Fitting a minibinder to a polar site on an HD domain-containing protein

A surface rich in polar side chains and exposed backbone poses a chemical problem: its groups already form hydrogen bonds with water, and a binder must repay each one it displaces. The site considered here, on an HD domain-containing protein from Eubacteriales, mixes such groups with a few aromatic and aliphatic side chains, spread over helices and loops. All structures and changes in binding described here are computational predictions, and none has been checked by measurement.

The target sequence is: MERINKIINSQEYIDWLSKINQSEKNRIFCGHSFSHLLDVARIMYLETLTKGYDYSQELVYSAALLHDIGRSIEYSAGADHAREGAVIAKKLLEDAGFSRHEVDEITLAIANHNAKDTSHTLSQLLQFADKKSRNCFLCSAQAQCNWKQQDKNMEVTL

The starting minibinder, 87 residues long, is: SLIARFNTIINNIMAIAAKDGIVKTKEEFRKYLKGISKDELAKIVKDNDLDDFLKDPEKDVPALYEYIKSLSDEQIDKFWDIQHDPS

Modelled complex:
């Protein structure tokens, strides 16, 4: 996982993450810290192995660790964080030497991670892992959360 | 930019109002933000260190007030939607 580690250790990635953390200073709902992104990566790769998909660990972790990077622009400009995140991720991935196919797969997953009807397998894995990463049983804002009660994670399953 | 800083502050005001139980619905947030006085705005900014996002609070807080009063219902609703999306 040399290439994704170059990205997450870069000042550019750290600066994007810092902007998100600053904007979430008073957020009462689930945050978008690096700890969240890493939880998503681990769950996403576990599901990849369990379902027998042939994605590399670096491909899966790259999608997860980059998927919310556009939230800074959403907070500052009201832009769609999935679309803006895909644009930012494309640059970071290309600069780290990801192939065109890898960049297309990862950026499509990020762009669709809030979409309801995707046939793209990597997007489906990311959406699944993103939802499963949340510890709704501990959330002080559970009653105010827009998720349907049936979608809230009240038990540990992954 | 100054507008980006204002948007960041308004996102935080939304979060604070929700945490304190002042607003529980999108409609309550619209009424809260539209009805906020200059003095109320200055107080919430100061009490929650939101002036840390500003270069010149003496000039920028009055400008923030005018920006808030210029917002449409659709723009205000977007701040609510951003805060209430856990994904």
């Amino acid at each position: 996982m040399e290439r994704i580690n170059k990205i997450i250790n870069s000042q550019e990635y750290i600066d994007w993450l810092s902007k998100i953390n600053q904007s979430e200073k008073n957020r009462i709902f689930c945050g978008h810290s690096f700890s969240h992104l890493l939880d998503v990566a681990r769950i996403m790769y576990l599901e990849t192995l369990t379902k027998g998909y042939d994605y590399s660990q670096e491909l899966v972790y790259s999608a997860a660790l980059l998927h919310d990077i556009g939230r800074s622009i959403e907070y500052s400009a009201g832009a769609d964080h999935a679309r803006e995140g895909a644009v930012i991720a494309k640059k970071l991935l290309e600069d780290a030497g990801f192939s065109r196919h890898e960049v297309d797969e990862i950026t499509l997953a990020i762009a669709n991670h809030n979409a309801k009807d995707t046939s793209h397998t990597l997007s489906q894995l990311l959406q699944f892992a993103d939802k499963k990463s949340r510890n709704c049983f501990l959330c002080s804002a559970q009653a105010q959360c827009n998720w349907k009660q049936q979608d809230k994670n009240m038990e540990v399953t992954l | 930019s100054l507008i980006a800083r204002f948007n960041t502050i308004i996102n935080n005001i939304m979060a604070i109002a929700a945490k304190d139980g002042i607003v529980k619905t999108k409609e309550e947030f619209r009424k809260y933000l539209k009805g906020i006085s200059k003095d109320e705005l200055a107080k919430i900014v100061k009490d929650n260190d939101l002036d840390d996002f500003l270069k010149d609070p003496e000039k920028d807080v009055p400008a923030l007030y005018e920006y808030i009063k210029s917002l449409s219902d659709e723009q205000i609703d977007k701040f609510w939607d951003i805060q209430h999306d856990p994904s």

The binder's first helix lies against target Ser23, Asn26, Ile28, Tyr75 and Ser76. Its fifth helix meets target Phe29, Glu74, Tyr75 and Gly78, and leads into a tail where binder Asp85 forms a salt bridge with target Arg71. Each round mutates the parent sequence, meaning the best design so far, and is judged against it. Mutations are always in the binder.

Round 1 combines Ile3 to Ala, Phe53 to Pro and His84 to Asn, and predicted binding is weaker. Position 3 only grazes target Ser76 in either form, and Asn84 keeps the histidine's contacts with target Phe29 and Asn146. Proline, however, gives up the packing of the loop residue Phe53 on target Gln22, and binder contacts with target Ser23 and Lys25 also disappear. Losing the ring is a plausible cause, although the three mutations cannot be separated.

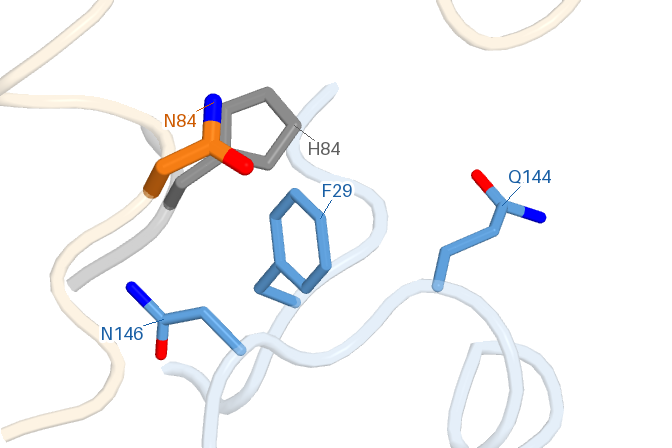
His84 to Asn near target Phe29, Gln144 and Asn146, with the old side chain in gray, the new one in orange and target residues in blue. Each close-up shows one of several predicted models, with close polar atoms joined by dashes; some don't hold up in repeat predictions, and the text doesn't count them.

In round 2, Lys78 to Gly, Ile82 to Val and Gln83 to Ser, all in the fifth helix, leave predicted binding about the same. Glycine loses the lysine's packing and hydrogen bond at target Gly78. Val82 still rests on target Glu74 and Tyr75, and the backbones of Val82 and Ser83 gain hydrogen bonds to target Arg27. Gains may offset losses here, and the parent sequence stays.

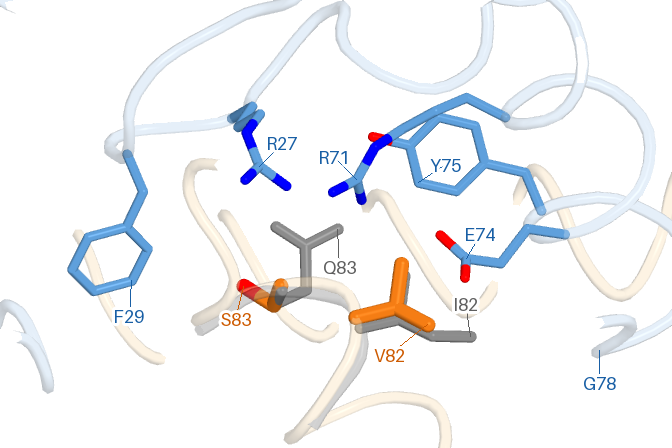
Ile82 to Val and Gln83 to Ser, with target Arg27, Phe29, Arg71, Glu74, Tyr75 and Gly78.

Round 3 changes Lys19 to Tyr, and the variant is inferior by the score. In the first helix, lysine packs on target Ile28, presumably through its flexible hydrocarbon stem. The tyrosine variant yields no reliable model of the complex, so the reason remains uncertain.

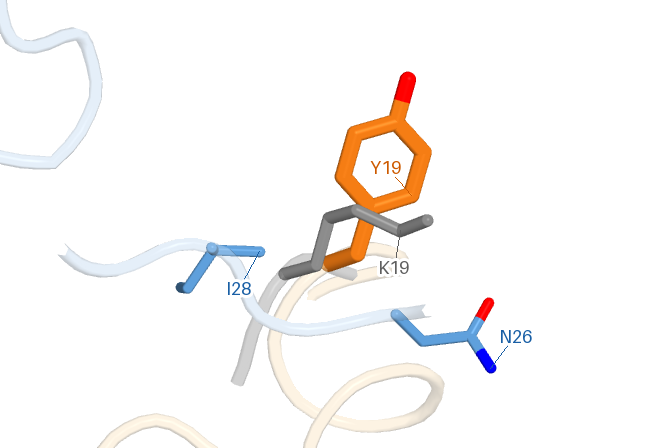
Lys19 to Tyr beside target Asn26 and Ile28.

With Ala18 to Leu in round 4, the modelled interface improves. Alanine, also in the first helix, scarcely reaches target Ile28 and Gln144, whereas leucine packs on target Ile28 and Phe29. Binder Gln83 also gains a hydrogen bond to target Arg27. The longer side chain probably helps by covering nonpolar surface that a methyl group leaves exposed. Leu18 enters the parent sequence.

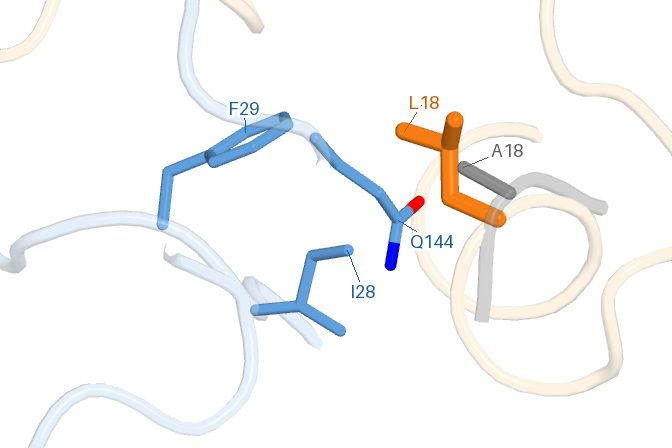
Ala18 to Leu with target Ile28, Phe29 and Gln144.

Round 5, Ala15 to Ser, makes no appreciable difference to predicted binding. Both small residues pack from the first helix onto target Asn26, and the added hydroxyl finds no hydrogen bond with the target. Alanine is retained.

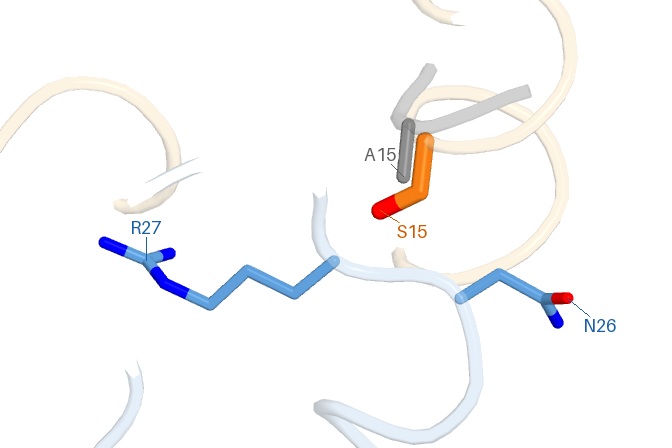
Ala15 to Ser beside target Asn26 and Arg27.

Asn48 to Glu, in round 6, is likewise level with the parent sequence by the score and is not adopted. This third-helix residue bonds to target Lys25 through its backbone, which glutamate does equally well. The new negative charge forms no salt bridge, despite the neighbouring lysine.

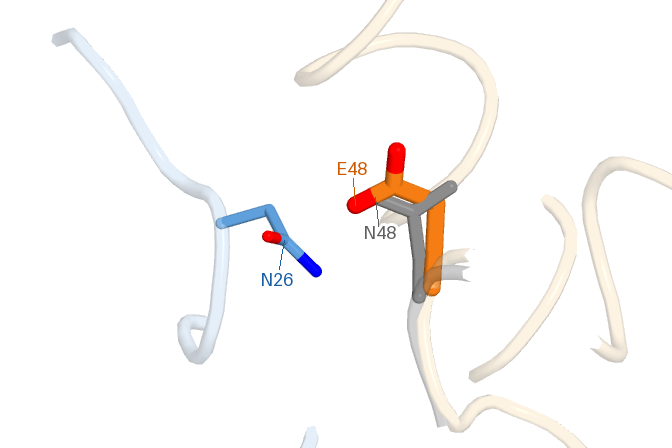
Asn48 to Glu near target Asn26.

Round 7 takes Thr8 to Val, and the variant is predicted to bind more tightly. Threonine in the first helix packs on target Ser23, while valine packs on target Tyr75 and Ser76 as well. The two side chains have nearly the same shape, with a methyl replacing a hydroxyl, so the gain probably comes from burying a nonpolar group against the aromatic ring. It comes even though binder Gln83 loses its hydrogen bond to target Arg27. Val8 is carried forward.

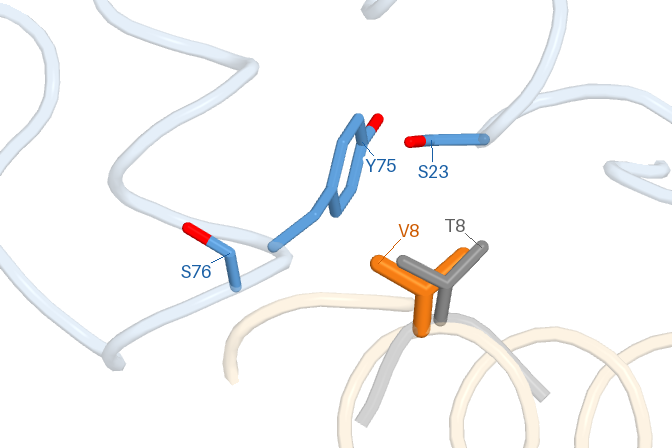
Thr8 to Val among target Ser23, Tyr75 and Ser76.

In round 8, Asp85 to Glu leaves the predicted affinity essentially unchanged. Both acids form the salt bridge from the tail to target Arg71, and both sit near the like charge of target Glu74. With glutamate, backbone hydrogen bonds are lost at position 85 and at binder Pro86 and Ser87. The surviving ion pair may matter more than the exact arrangement of the tail. Aspartate stays.

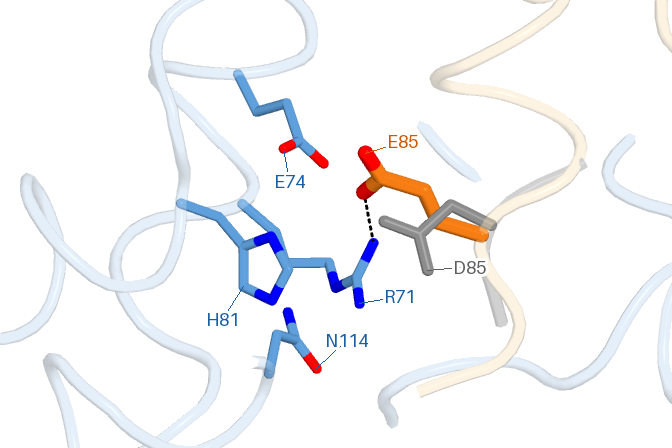
Asp85 to Glu with target Arg71, Glu74, His81 and Asn114.

Round 9 introduces His84 to Asp, and the modelled interface deteriorates. Histidine, at the end of the fifth helix, packs on target Phe29. Aspartate instead packs on and hydrogen-bonds to target Asn146. Elsewhere, binder Gln83 regains its bond to target Arg27, and Ser87 loses one to target His81. The new hydrogen bonds apparently do not repay the loss of aromatic packing and the cost of stripping water from a carboxylate.

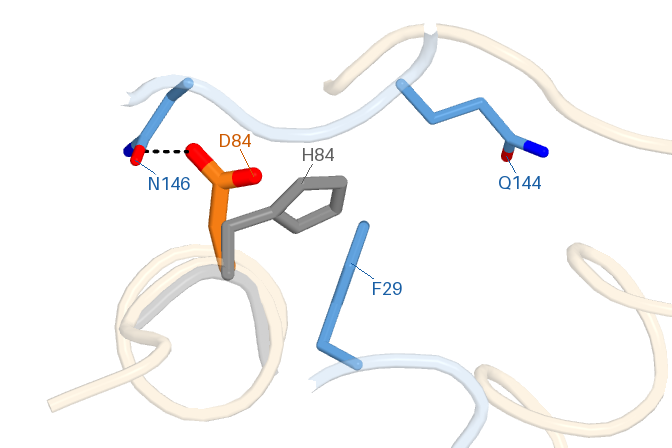
His84 to Asp near target Phe29, Gln144 and Asn146.

Predicted binding holds steady in round 10, which changes Ser37 to Thr. Neither residue at this loop position makes lasting contact with the target, so the extra methyl has nothing there to engage. The parent sequence is kept.

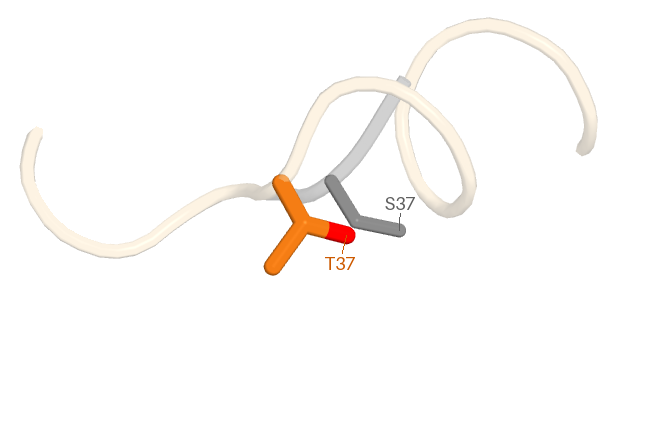
Ser37 to Thr, with no target residue close enough to be drawn.

Round 11 joins Ala4 to Thr, Phe53 to Val and Ile82 to Val, giving a variant predicted to bind worse. Thr4 still packs on target Ser76, and Val82 on target Glu74 and Tyr75. Val53 hardly reaches target Gln22, and binder Val8 loses its contact with target Tyr75. As in round 1, weaker predicted binding accompanies the removal of Phe53, which suggests a role for its ring without isolating one.

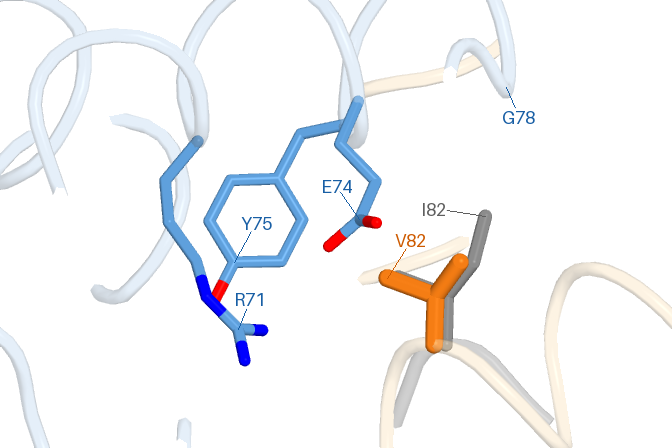
Ile82 to Val with target Arg71, Glu74, Tyr75 and Gly78.

Ala15 to Gly, in round 12, is predicted to bind about as well as the parent sequence and is set aside. Glycine only brushes target Asn26 and Ile28, while binder Asn12 picks up packing on Asn26. Together with the serine result, this suggests that the alanine methyl contributes little, or that a neighbour can compensate.

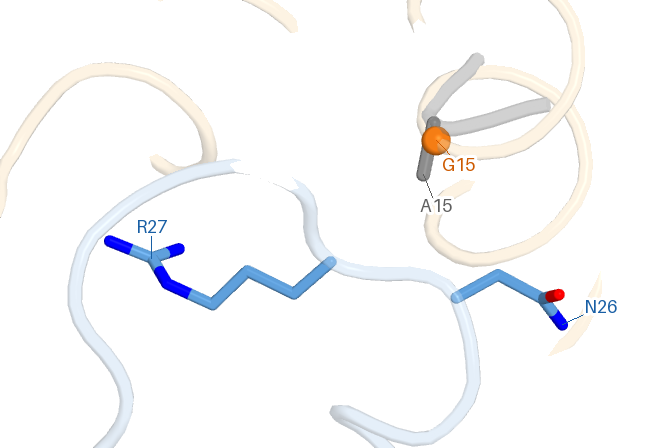
Ala15 to Gly beside target Asn26 and Arg27.

Round 13 makes the mutations Asn11 to His, Met14 to Thr and Phe29 to Leu, and the result is superior by the score. In the first helix, Asn11 hydrogen-bonds to the backbone of target Tyr75, whereas His11 packs against that residue. Binder positions 14 and 29, in the first and second helices, have no persistent target contact before or after, and binder Gln83 stops packing on target Phe29. A ring against the tyrosine is the most direct explanation, but the other mutations could act through the binder's fold. All three pass into the parent sequence.

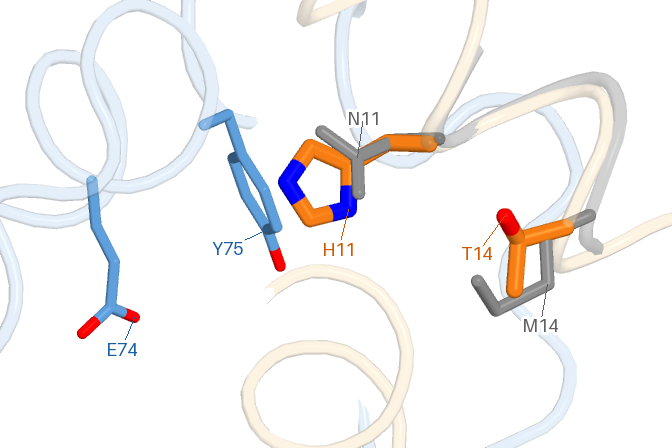
Asn11 to His and Met14 to Thr, with target Glu74 and Tyr75.

In round 14, Ala4 to Glu, Asp52 to Glu and Tyr65 to Phe produce no clear shift in predicted binding. Glu4 packs on target Ser76 as alanine does, and position 65, in the fourth helix, stays clear of the target. The loop residue Glu52 reaches target Lys25 to form a salt bridge that aspartate lacks. The set brings no net benefit and is dropped.

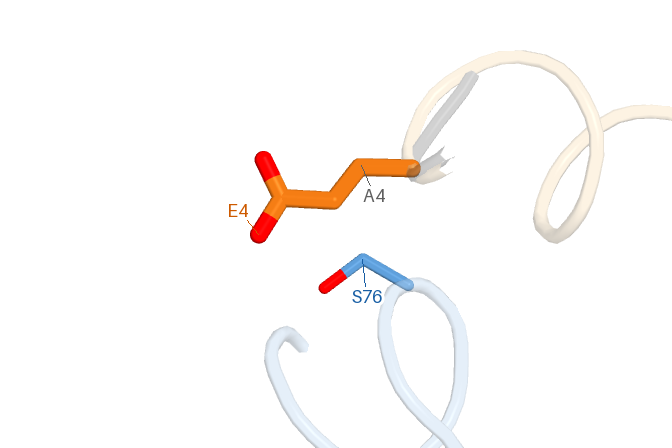
Ala4 to Glu next to target Ser76.

Round 15 tests Val8 to Tyr, which is predicted to bind more weakly. Tyrosine keeps the packing on target Tyr75 and Ser76 but loses target Ser23. New hydrogen bonds, from binder His11 to the backbone of target Tyr75 and from the Ile82 backbone to target Arg27, do not make up the difference. Taken with round 7, this suggests a space suited to a compact nonpolar side chain.

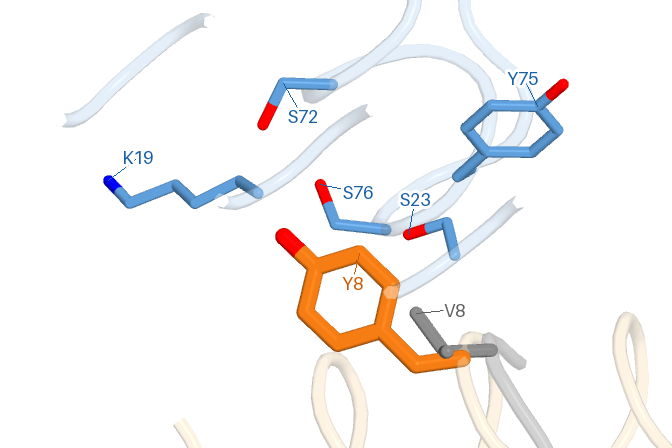
Val8 to Tyr with target Lys19, Ser23, Ser72, Tyr75 and Ser76.

With Ala4 to Asn in round 16, the modelled interface neither improves nor deteriorates, and alanine remains. Asparagine packs on target Ser76, like every residue tried here. This position near the start of the first helix seems to accept varied chemistry.

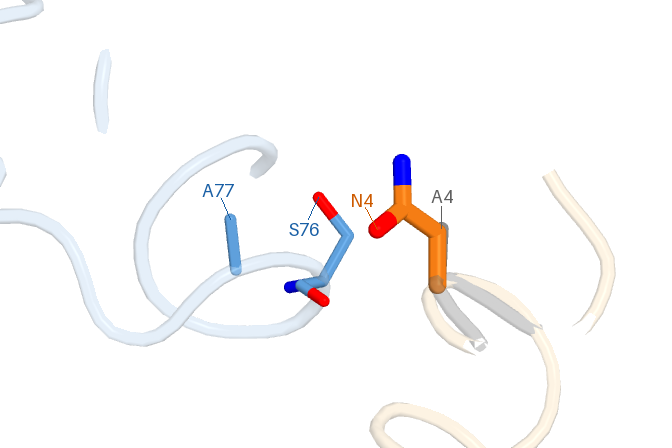
Ala4 to Asn near target Ser76 and Ala77.

Round 17 makes Asp52 to Glu alone, and predicted binding is much as before. The longer side chain again forms a salt bridge with target Lys25, where aspartate has no steady contact. An ion pair probably gains little when both charges are already well solvated and flexible side chains must be immobilized. The mutation is not kept.

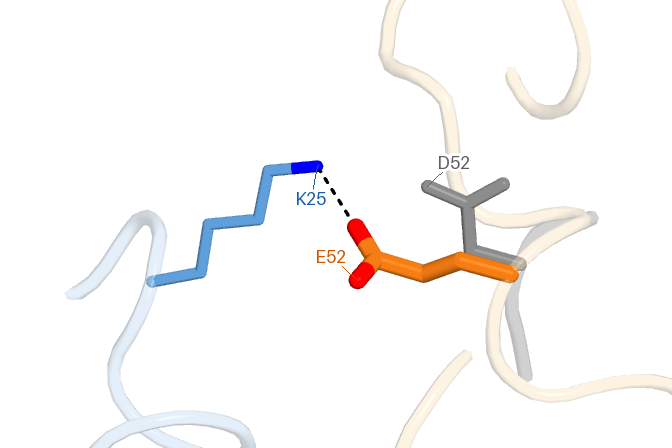
Asp52 to Glu beside target Lys25.

Round 18 combines His11 to Met, Ile16 to His and Asp85 to Gln, and predicted binding is far weaker. Met11 still packs on target Tyr75, but His16 loses the isoleucine's packing on target Asn26, although binder Asn12 gains some. Neutral Gln85 keeps a backbone hydrogen bond to target Arg27 while losing both the salt bridge and the backbone bond to Arg71. Binder Ser87 also loses its bond to target His32. Since glutamate is tolerated at position 85, the missing charge is a reasonable suspect, but the other two mutations may share the blame.

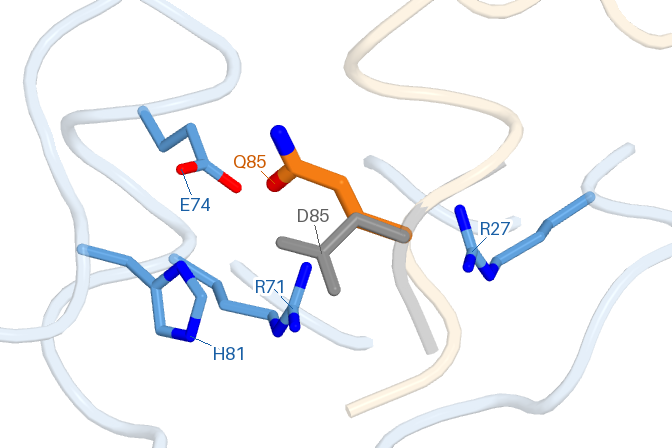
Asp85 to Gln with target Arg27, Arg71, Glu74 and His81.

The best design overall is therefore that of round 13, carrying Thr8 to Val, Asn11 to His, Met14 to Thr, Ala18 to Leu and Phe29 to Leu. It is predicted to bind far better than the starting design, and its interface is modelled with confidence.

Its sequence is: SLIARFNVIIHNITAIALKDGIVKTKEELRKYLKGISKDELAKIVKDNDLDDFLKDPEKDVPALYEYIKSLSDEQIDKFWDIQHDPS

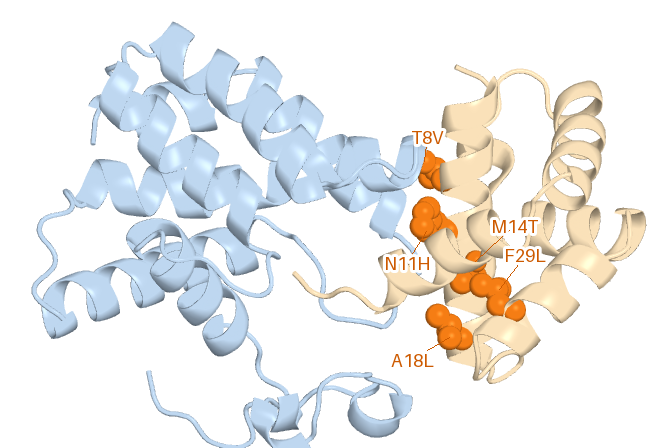
The whole final complex, with the target in pale blue, the binder in pale orange and side chains that differ from the start as orange spheres.

For this target, the predictions favor well-fitted packing along the binder's first helix. The clearest preferences are a compact nonpolar residue such as valine at position 8, against target Ser23, Tyr75 and Ser76, and leucine at position 18, against target Ile28. Histidine at position 11 beside target Tyr75 is supported only as part of a group. Binder Asn7 and Asn12 supply hydrogen bonds to target Ser76 and Asn26, though neither was varied. At the other end of the chain, the predictions favor histidine at position 84 against target Phe29 and, less certainly, an acid at position 85 opposite target Arg71. Ile16 and Phe53 are worth keeping, on the evidence of combined mutations.

The predictions disfavor tyrosine at binder positions 8 and 19 and aspartate at position 84. Positions 4, 15, 37, 48 and 52 tolerate the single changes tried without gaining from them. At this polar site, an added salt bridge or hydrogen bond does not in itself strengthen predicted binding, and the clearest gains come from covering the target's few nonpolar side chains with residues of the right size.